# Antibody substitutions against a DUF3768 domain-containing protein

The target was a bacterial DUF3768 domain-containing protein.

Target sequence: MHDENATQMAALNGQARRSFDGCRVVITQGIQALGEASISSVLSAVRQFDAFTCDNDPFGEQDFGQITHDGHSIFWKFDYYDLDFTMHSPDPSDPSVTARILTVMLAEEY

Starting antibody Fv: VH: EVQLQQSGAELVKPGASVKLSCTSSGFNIENQAIQWVKQRPEEGLEWIGRIILLLGILKYDPKFQGKATITVDTSSNTAYLQLNSLTSEDTALYYCTRGGIRSRYGFAYWGQGTLVTVSA VL: DIQMTQSPASLSASVGETVTITCRASGNIKNYLSWFQQKQGKSPQLLVYSASYLADGVPSRFSGSGSGTQYSLKINSLQPEDFGTYYCQHYYSYSITFGGGTKLEIK

Computed backbone of the complex, before any changes:
């Protein structure tokens, strides 16, 4: 059973991932190279992702996932910074002190 | 497979500068948090700083501001640590490190270290 | 900044004994704490992340525990290959610092 902090994190991450609101979405060079139509499809797939399991989401925070697009393996993941983007967030479960980053990348770039 | 290959040992004179390299394979260095760590015998580990090129992040521990400069060359997939105005206190083993896929993993991958010896 | 106080600085123990190493943080670090093992002549290796989770390939005789400001690494049934130096490290809130290290010598 995940603690109350993990449940709060999953809610914040899920909302941000589905809406792209409450986070900054960053795509890597490999994703950019796929072209506009593919980028749009990849981002739509990230927003619709719901395939969390105990194995792939062991902390229950919904902070990482893998999708496939046109034979490419793609990762999306959350990272949490302070509002000045210098260090880790002082409290990732508190949006008022957290800059939440959603990065989409080719698995081979990771 | 993820690897961080660091440059070879350096013997340098006081007052000089040295530039250490950390070449990555199995991943694109610009997308990862790359960090540098200093280790002197009996002094333990000290964090020098972090660069995350994708996000435009560059941060140093205050003790190393002015001493260290961290850069990345994406064309060679290599991070660099430059150390200026070397003194005997800079004699140490220097590691580059990379984070893991989740924020919780911190310092997940380490290079083999580069020994810098500052000797008159 | 958060200060880490690691104790003891050195420790001698016999094979088969159980040892405990502690780290105290000057403020709550919410389990954002890792333990590293560094064997002689090698780079540090991650043992434990998020206070209590073992990294891949780490023997089950290692365990991490703690919360808030107090954290521990326990090694059950000490083996000859466990000789080395152990570091705690935190990366929560505005700082990244290492503990001073614990040198573990096998009698």

All structures and effects on binding are a model's predictions, not measurements.

## Step 1: H:Asn28Val and H:Ile52Val

H: and L: mark the antibody's heavy and light chains, each numbered sequentially; unprefixed residues are the target's. H:Asn28 in CDR-H1 touched Glu109 through a backbone-to-backbone hydrogen bond, and H:Ile52 in CDR-H2 lay against Tyr81.

In this model, the pair appeared to improve binding and became the reference, the design to beat. H:Val28 kept the bond, which needs no particular side chain, while the shorter H:Val52 only grazed Tyr81. These contacts did not explain the gain.

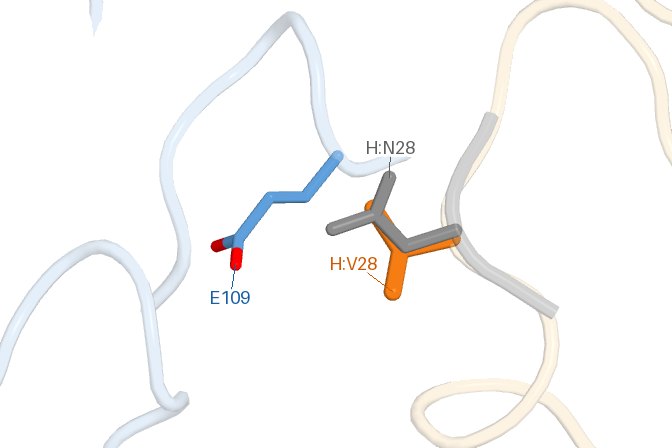
H:Asn28Val beside Glu109, with the old side chain gray, the new one orange and the target blue. In every panel, a dashed line is a polar contact in that particular model; the text follows the consensus of the predictions, so the two can differ.

## Step 2: H:Asn31Met and H:Ser103Tyr

H:Asn31 in CDR-H1 touched Thr28. H:Ser103 in CDR-H3 met Tyr80 and hydrogen-bonded to His88.

With both substitutions, binding was likely to be poorer. H:Met31 still touched Thr28. H:Tyr103 kept Tyr80, reached Met9 and Pro92, and bonded to Glu61 instead of His88. The ring may have been too bulky for serine's niche, though neither substitution was tested alone.

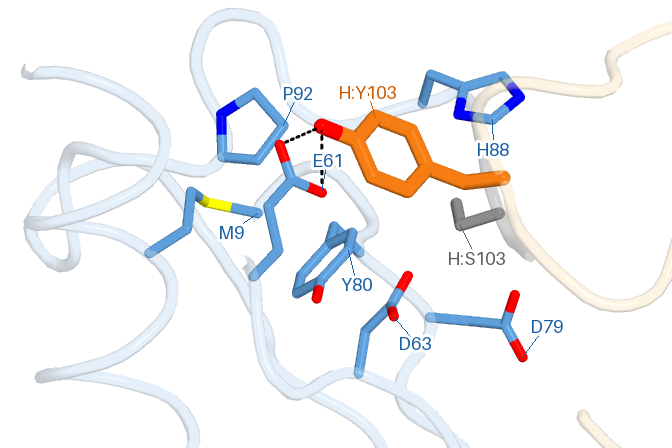
H:Ser103Tyr among Met9, Glu61, Tyr80, His88 and Pro92.

## Step 3: L:Lys30Asn

L:Lys30 in CDR-L1 had no lasting hold on the target in the reference.

The substitution was predicted to be neutral and was not kept. Asparagine made no persistent contact either, so the charge here probably mattered little.

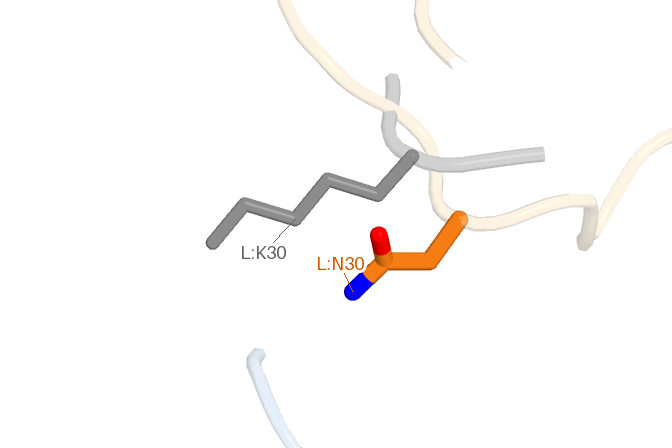
L:Lys30Asn, with the old binder overlaid on the new pose and no target residue near enough to draw.

## Step 4: H:Arg104Asn

H:Arg104 in CDR-H3 rested on Phe59 and formed a salt bridge with Glu61.

Modelled binding appeared no better or worse, so arginine stayed. Asparagine touched Asp79 instead, while H:Lys59 and H:Tyr105 gained hydrogen bonds to the target's backbone, perhaps offsetting the lost bridge.

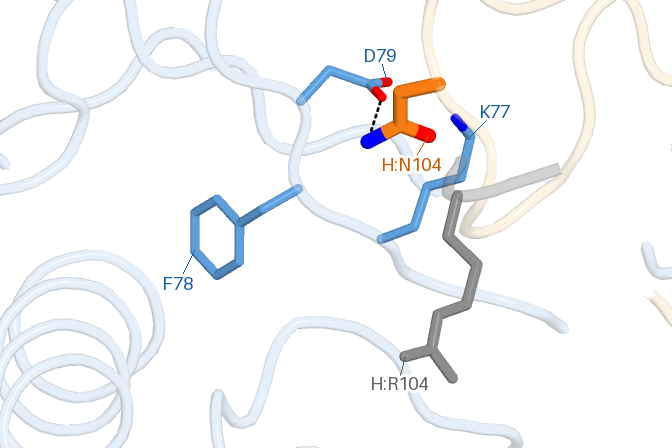
H:Arg104Asn near Lys77, Phe78 and Asp79, with the old binder overlaid on the new pose.

## Step 5: H:Arg98Tyr and H:Ile101Asp

Both CDR-H3 residues hydrogen-bonded to the target's terminal Tyr110. H:Ile101 also nestled against that residue, Phe64, Phe75 and Lys77.

Binding was expected to be far poorer with this pair. H:Tyr98 lost its grip, H:Asp101 held only Tyr110, and the backbone bond of H:Val28 slipped from Glu109 to Tyr110. A carboxylate is costly to bury among aromatic rings, but either substitution could have contributed.

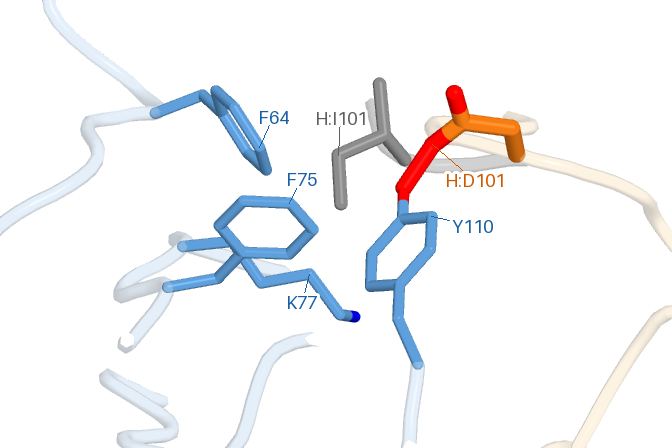
H:Ile101Asp with Phe64, Phe75, Lys77 and Tyr110.

## Step 6: H:Gly106Trp

H:Gly106 in CDR-H3, lacking a side chain, made no consistent contact with the target.

Tryptophan appeared to boost predicted binding, and this design became the reference. The indole lay against Met87 and His88, probably filling vacant space beside that target loop. H:Ser103 also gained a hydrogen bond to the Tyr80 backbone, and H:Leu54 reached Thr28.

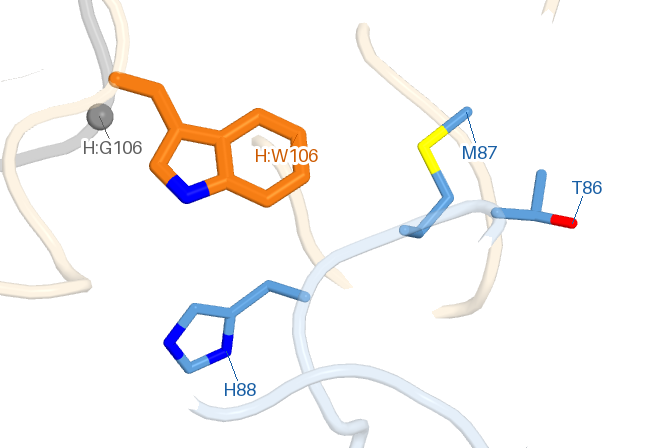
H:Gly106Trp beside Thr86, Met87 and His88.

## Step 7: H:Gly100Thr

H:Gly100 in CDR-H3 only brushed Lys77 and Tyr110.

In the model, threonine left the antibody worse at binding. It added no real contact, and H:Ser103 lost its hydrogen bonds to Tyr80 and His88. The loop may have needed a backbone shape that glycine adopts more easily.

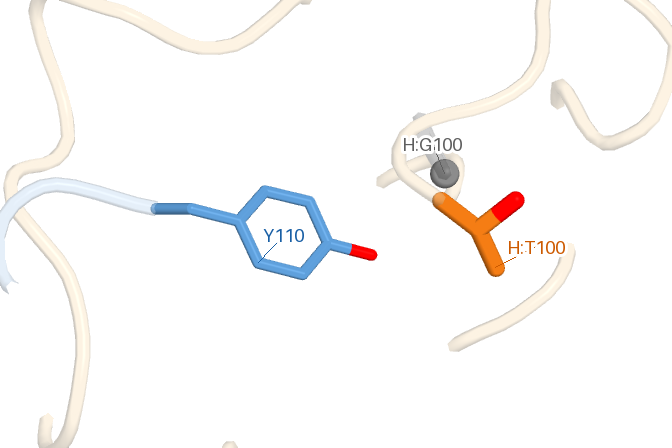
H:Gly100Thr near Tyr110.

## Step 8: L:Tyr91Ile

L:Tyr91 in CDR-L3 leaned on His88.

With isoleucine, binding was likely to be comparable, and the reference stood. The His88 contact survived, suggesting that nonpolar bulk served as well as an aromatic ring.

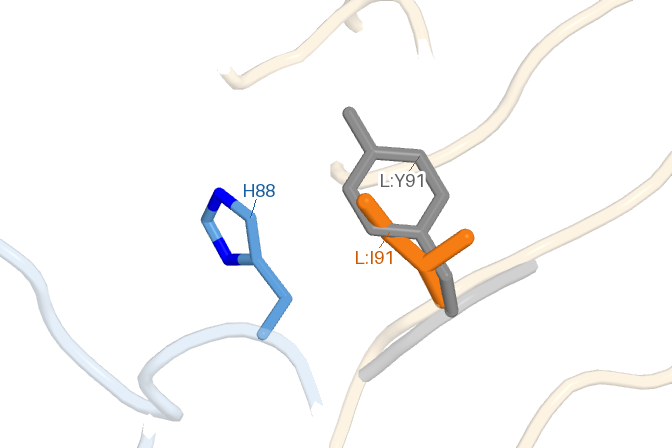
L:Tyr91Ile beside His88.

## Step 9: H:Arg50Thr and L:Tyr53Met

H:Arg50 in CDR-H2 hydrogen-bonded to the Thr86 backbone, and L:Tyr53 in CDR-L2 lay against Phe59.

Together they were predicted to compromise binding. Threonine, much shorter than arginine, no longer reached the target, and H:Ser103 lost its bond to Tyr80. Methionine still met Phe59, but without a ring. The cost could not be divided between them.

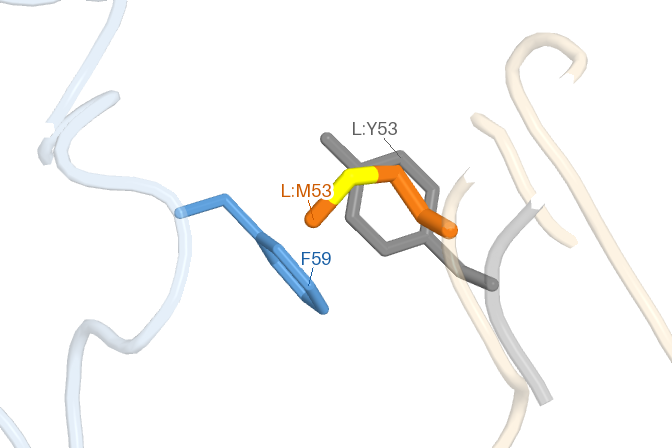
L:Tyr53Met beside Phe59.

## Step 10: H:Lys59Tyr and H:Gly100Tyr

H:Lys59 in CDR-H2 bonded to the Asp84 backbone and touched Phe85 and Thr86. H:Gly100 skimmed Lys77 and Tyr110.

The pair appeared to weaken modelled binding. H:Tyr59 met Thr86 and Met87 but lacked the bond, and H:Trp106 lost Met87. H:Tyr100 added no contact, and H:Ser103 lost its hydrogen bonds as in step 7, again suggesting a need for glycine, though H:Tyr59 may have shared the blame.

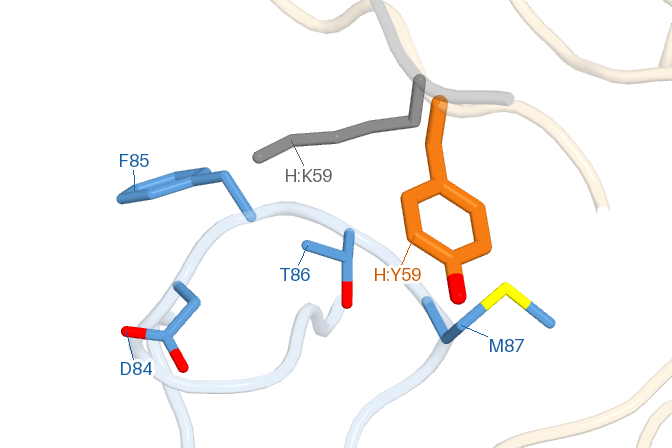
H:Lys59Tyr along Asp84, Phe85, Thr86 and Met87.

## Step 11: H:Leu55Phe and L:Tyr53Ile

H:Leu55 in CDR-H2 sat against the target's Val26, Tyr81 and Ile101, while L:Tyr53 touched Phe59.

With both made, binding was likely to be much poorer. Phenylalanine kept leucine's partners and added Phe85, and isoleucine still met Phe59, yet H:Val28 lost Glu109 and H:Asn31 lost Thr28. The larger ring may have pushed CDR-H1 away. However, both designs lacking L:Tyr53 fared worse, so its ring may also have mattered.

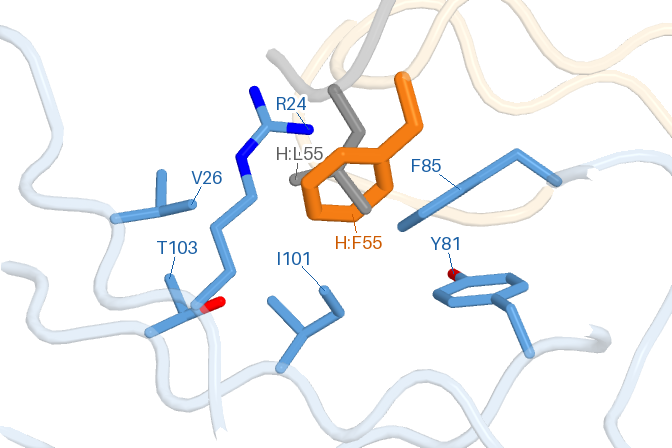
H:Leu55Phe among the target's Val26, Tyr81, Phe85 and Ile101.

## Step 12: H:Arg98Val and L:Tyr92Met

H:Arg98 lay against Tyr110 and hydrogen-bonded to it. L:Tyr92 in CDR-L3 rested on Pro90.

The pair was predicted to impair binding. Methionine kept Pro90 and added Asp91, whereas valine lost the target. As in step 5, the H:Val28 bond shifted to Tyr110, suggesting that arginine helped position the target's tail, although it was never replaced alone.

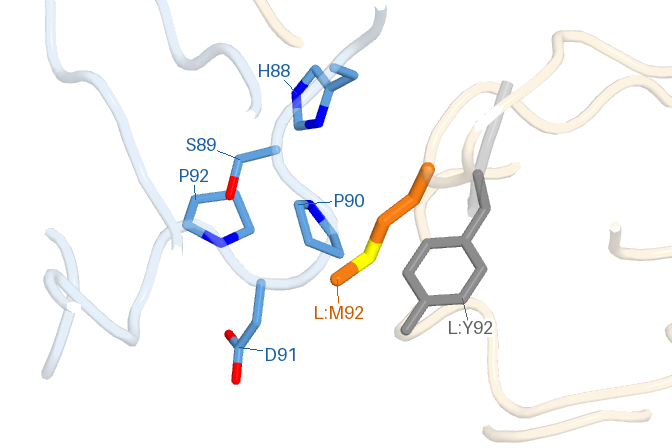
L:Tyr92Met near His88, Pro90, Asp91 and Pro92.

## Step 13: H:Asn31Val

H:Asn31 touched Thr28.

In this model, valine left binding about the same and was not adopted. It kept Thr28 and added Glu109, so the amide seemed dispensable, and an extra contact did not guarantee a gain.

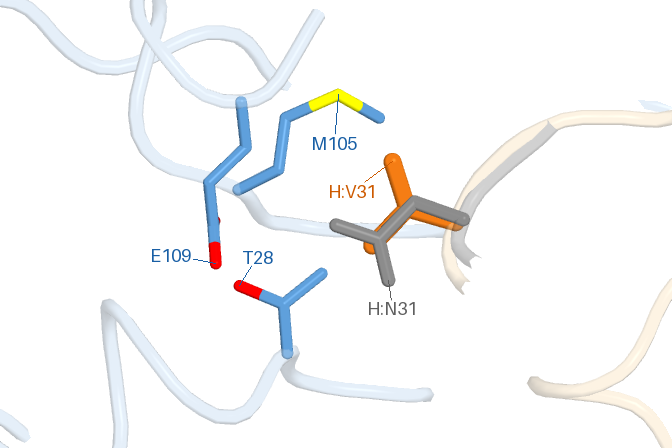
H:Asn31Val with Thr28, Met105 and Glu109.

## Step 14: H:Ile101Gln

H:Ile101 fitted against Phe64, Lys77 and Tyr110, with its backbone hydrogen-bonded to Tyr110.

With glutamine, binding was expected to be far poorer. It kept Phe64 and Tyr110, including the bond, but lost Lys77, and H:Arg98 let go of Tyr110. Together with the aspartate in step 5, this suggested that the aromatic pocket disfavored polar side chains, charged or not.

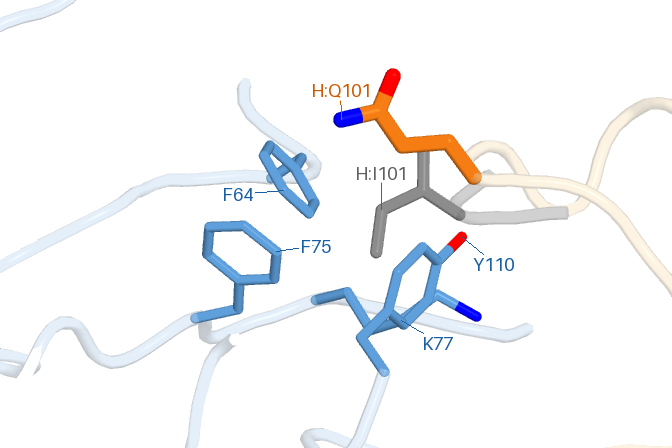
H:Ile101Gln among Phe64, Phe75, Lys77 and Tyr110.

## Step 15: L:Tyr92Gly and L:Ile96Leu

In CDR-L3, L:Tyr92 touched Pro90 and L:Ile96 touched Met87.

The pair appeared neutral for predicted binding and was not kept. Glycine gave up Pro90, while leucine preserved the Met87 contact. H:Trp106 gained Tyr81 and L:Lys30 formed a salt bridge with Asp91, which may have compensated.

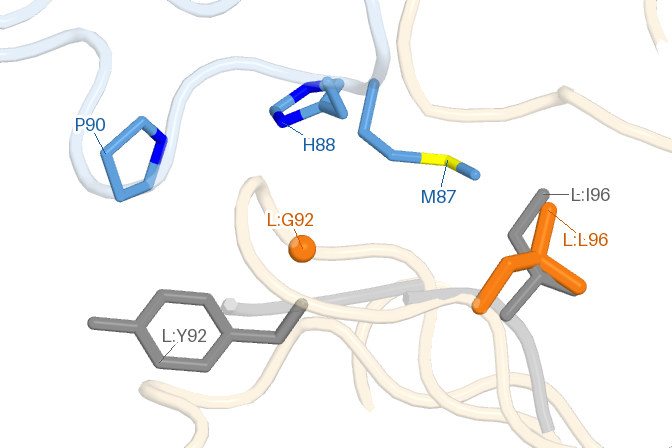
L:Tyr92Gly and L:Ile96Leu near Met87, His88 and Pro90.

## The final design

The best design was the reference from step 6, carrying H:Asn28Val, H:Ile52Val and H:Gly106Trp. It was predicted to bind better than the starting antibody, with a confidently modelled interface.

Final sequence: VH: EVQLQQSGAELVKPGASVKLSCTSSGFVIENQAIQWVKQRPEEGLEWIGRIVLLLGILKYDPKFQGKATITVDTSSNTAYLQLNSLTSEDTALYYCTRGGIRSRYWFAYWGQGTLVTVSA VL: DIQMTQSPASLSASVGETVTITCRASGNIKNYLSWFQQKQGKSPQLLVYSASYLADGVPSRFSGSGSGTQYSLKINSLQPEDFGTYYCQHYYSYSITFGGGTKLEIK

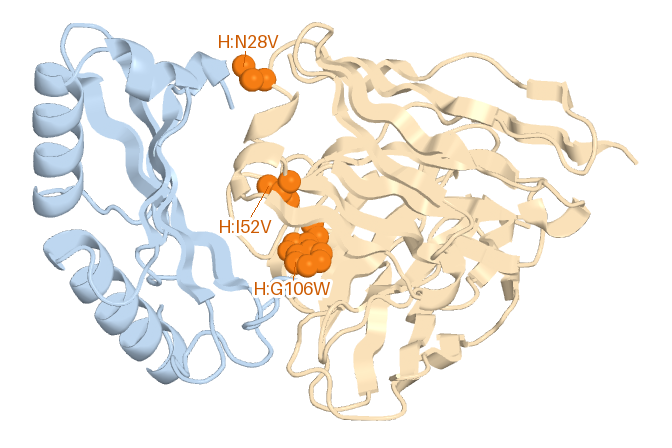
The final complex, with the target pale blue, the binder pale orange and side chains that differ from the start as orange spheres.

## What the target wanted from a binder

The predictions favored a hydrophobic side chain at H:101 against Phe64, Lys77 and Tyr110, and a large aromatic at H:106 against Met87 and His88. They also favored glycine at H:100, probably for loop shape. These lessons rested on single substitutions.

Paired substitutions suggested, less firmly, keeping H:Arg98 on Tyr110, a small hydrogen-bonding residue at H:103, and long basic side chains at H:50 and H:59 to reach the target's backbone. The same caution applied to leucine at H:55, tyrosine at L:53 and the valines at H:28 and H:52. Positions H:31, H:104, L:30, L:91, L:92 and L:96 each tolerated some change.

Above all, the predictions argued against polar side chains at H:101, added bulk at H:100, and changes that disturbed the hold on the target's tail at Glu109 and Tyr110.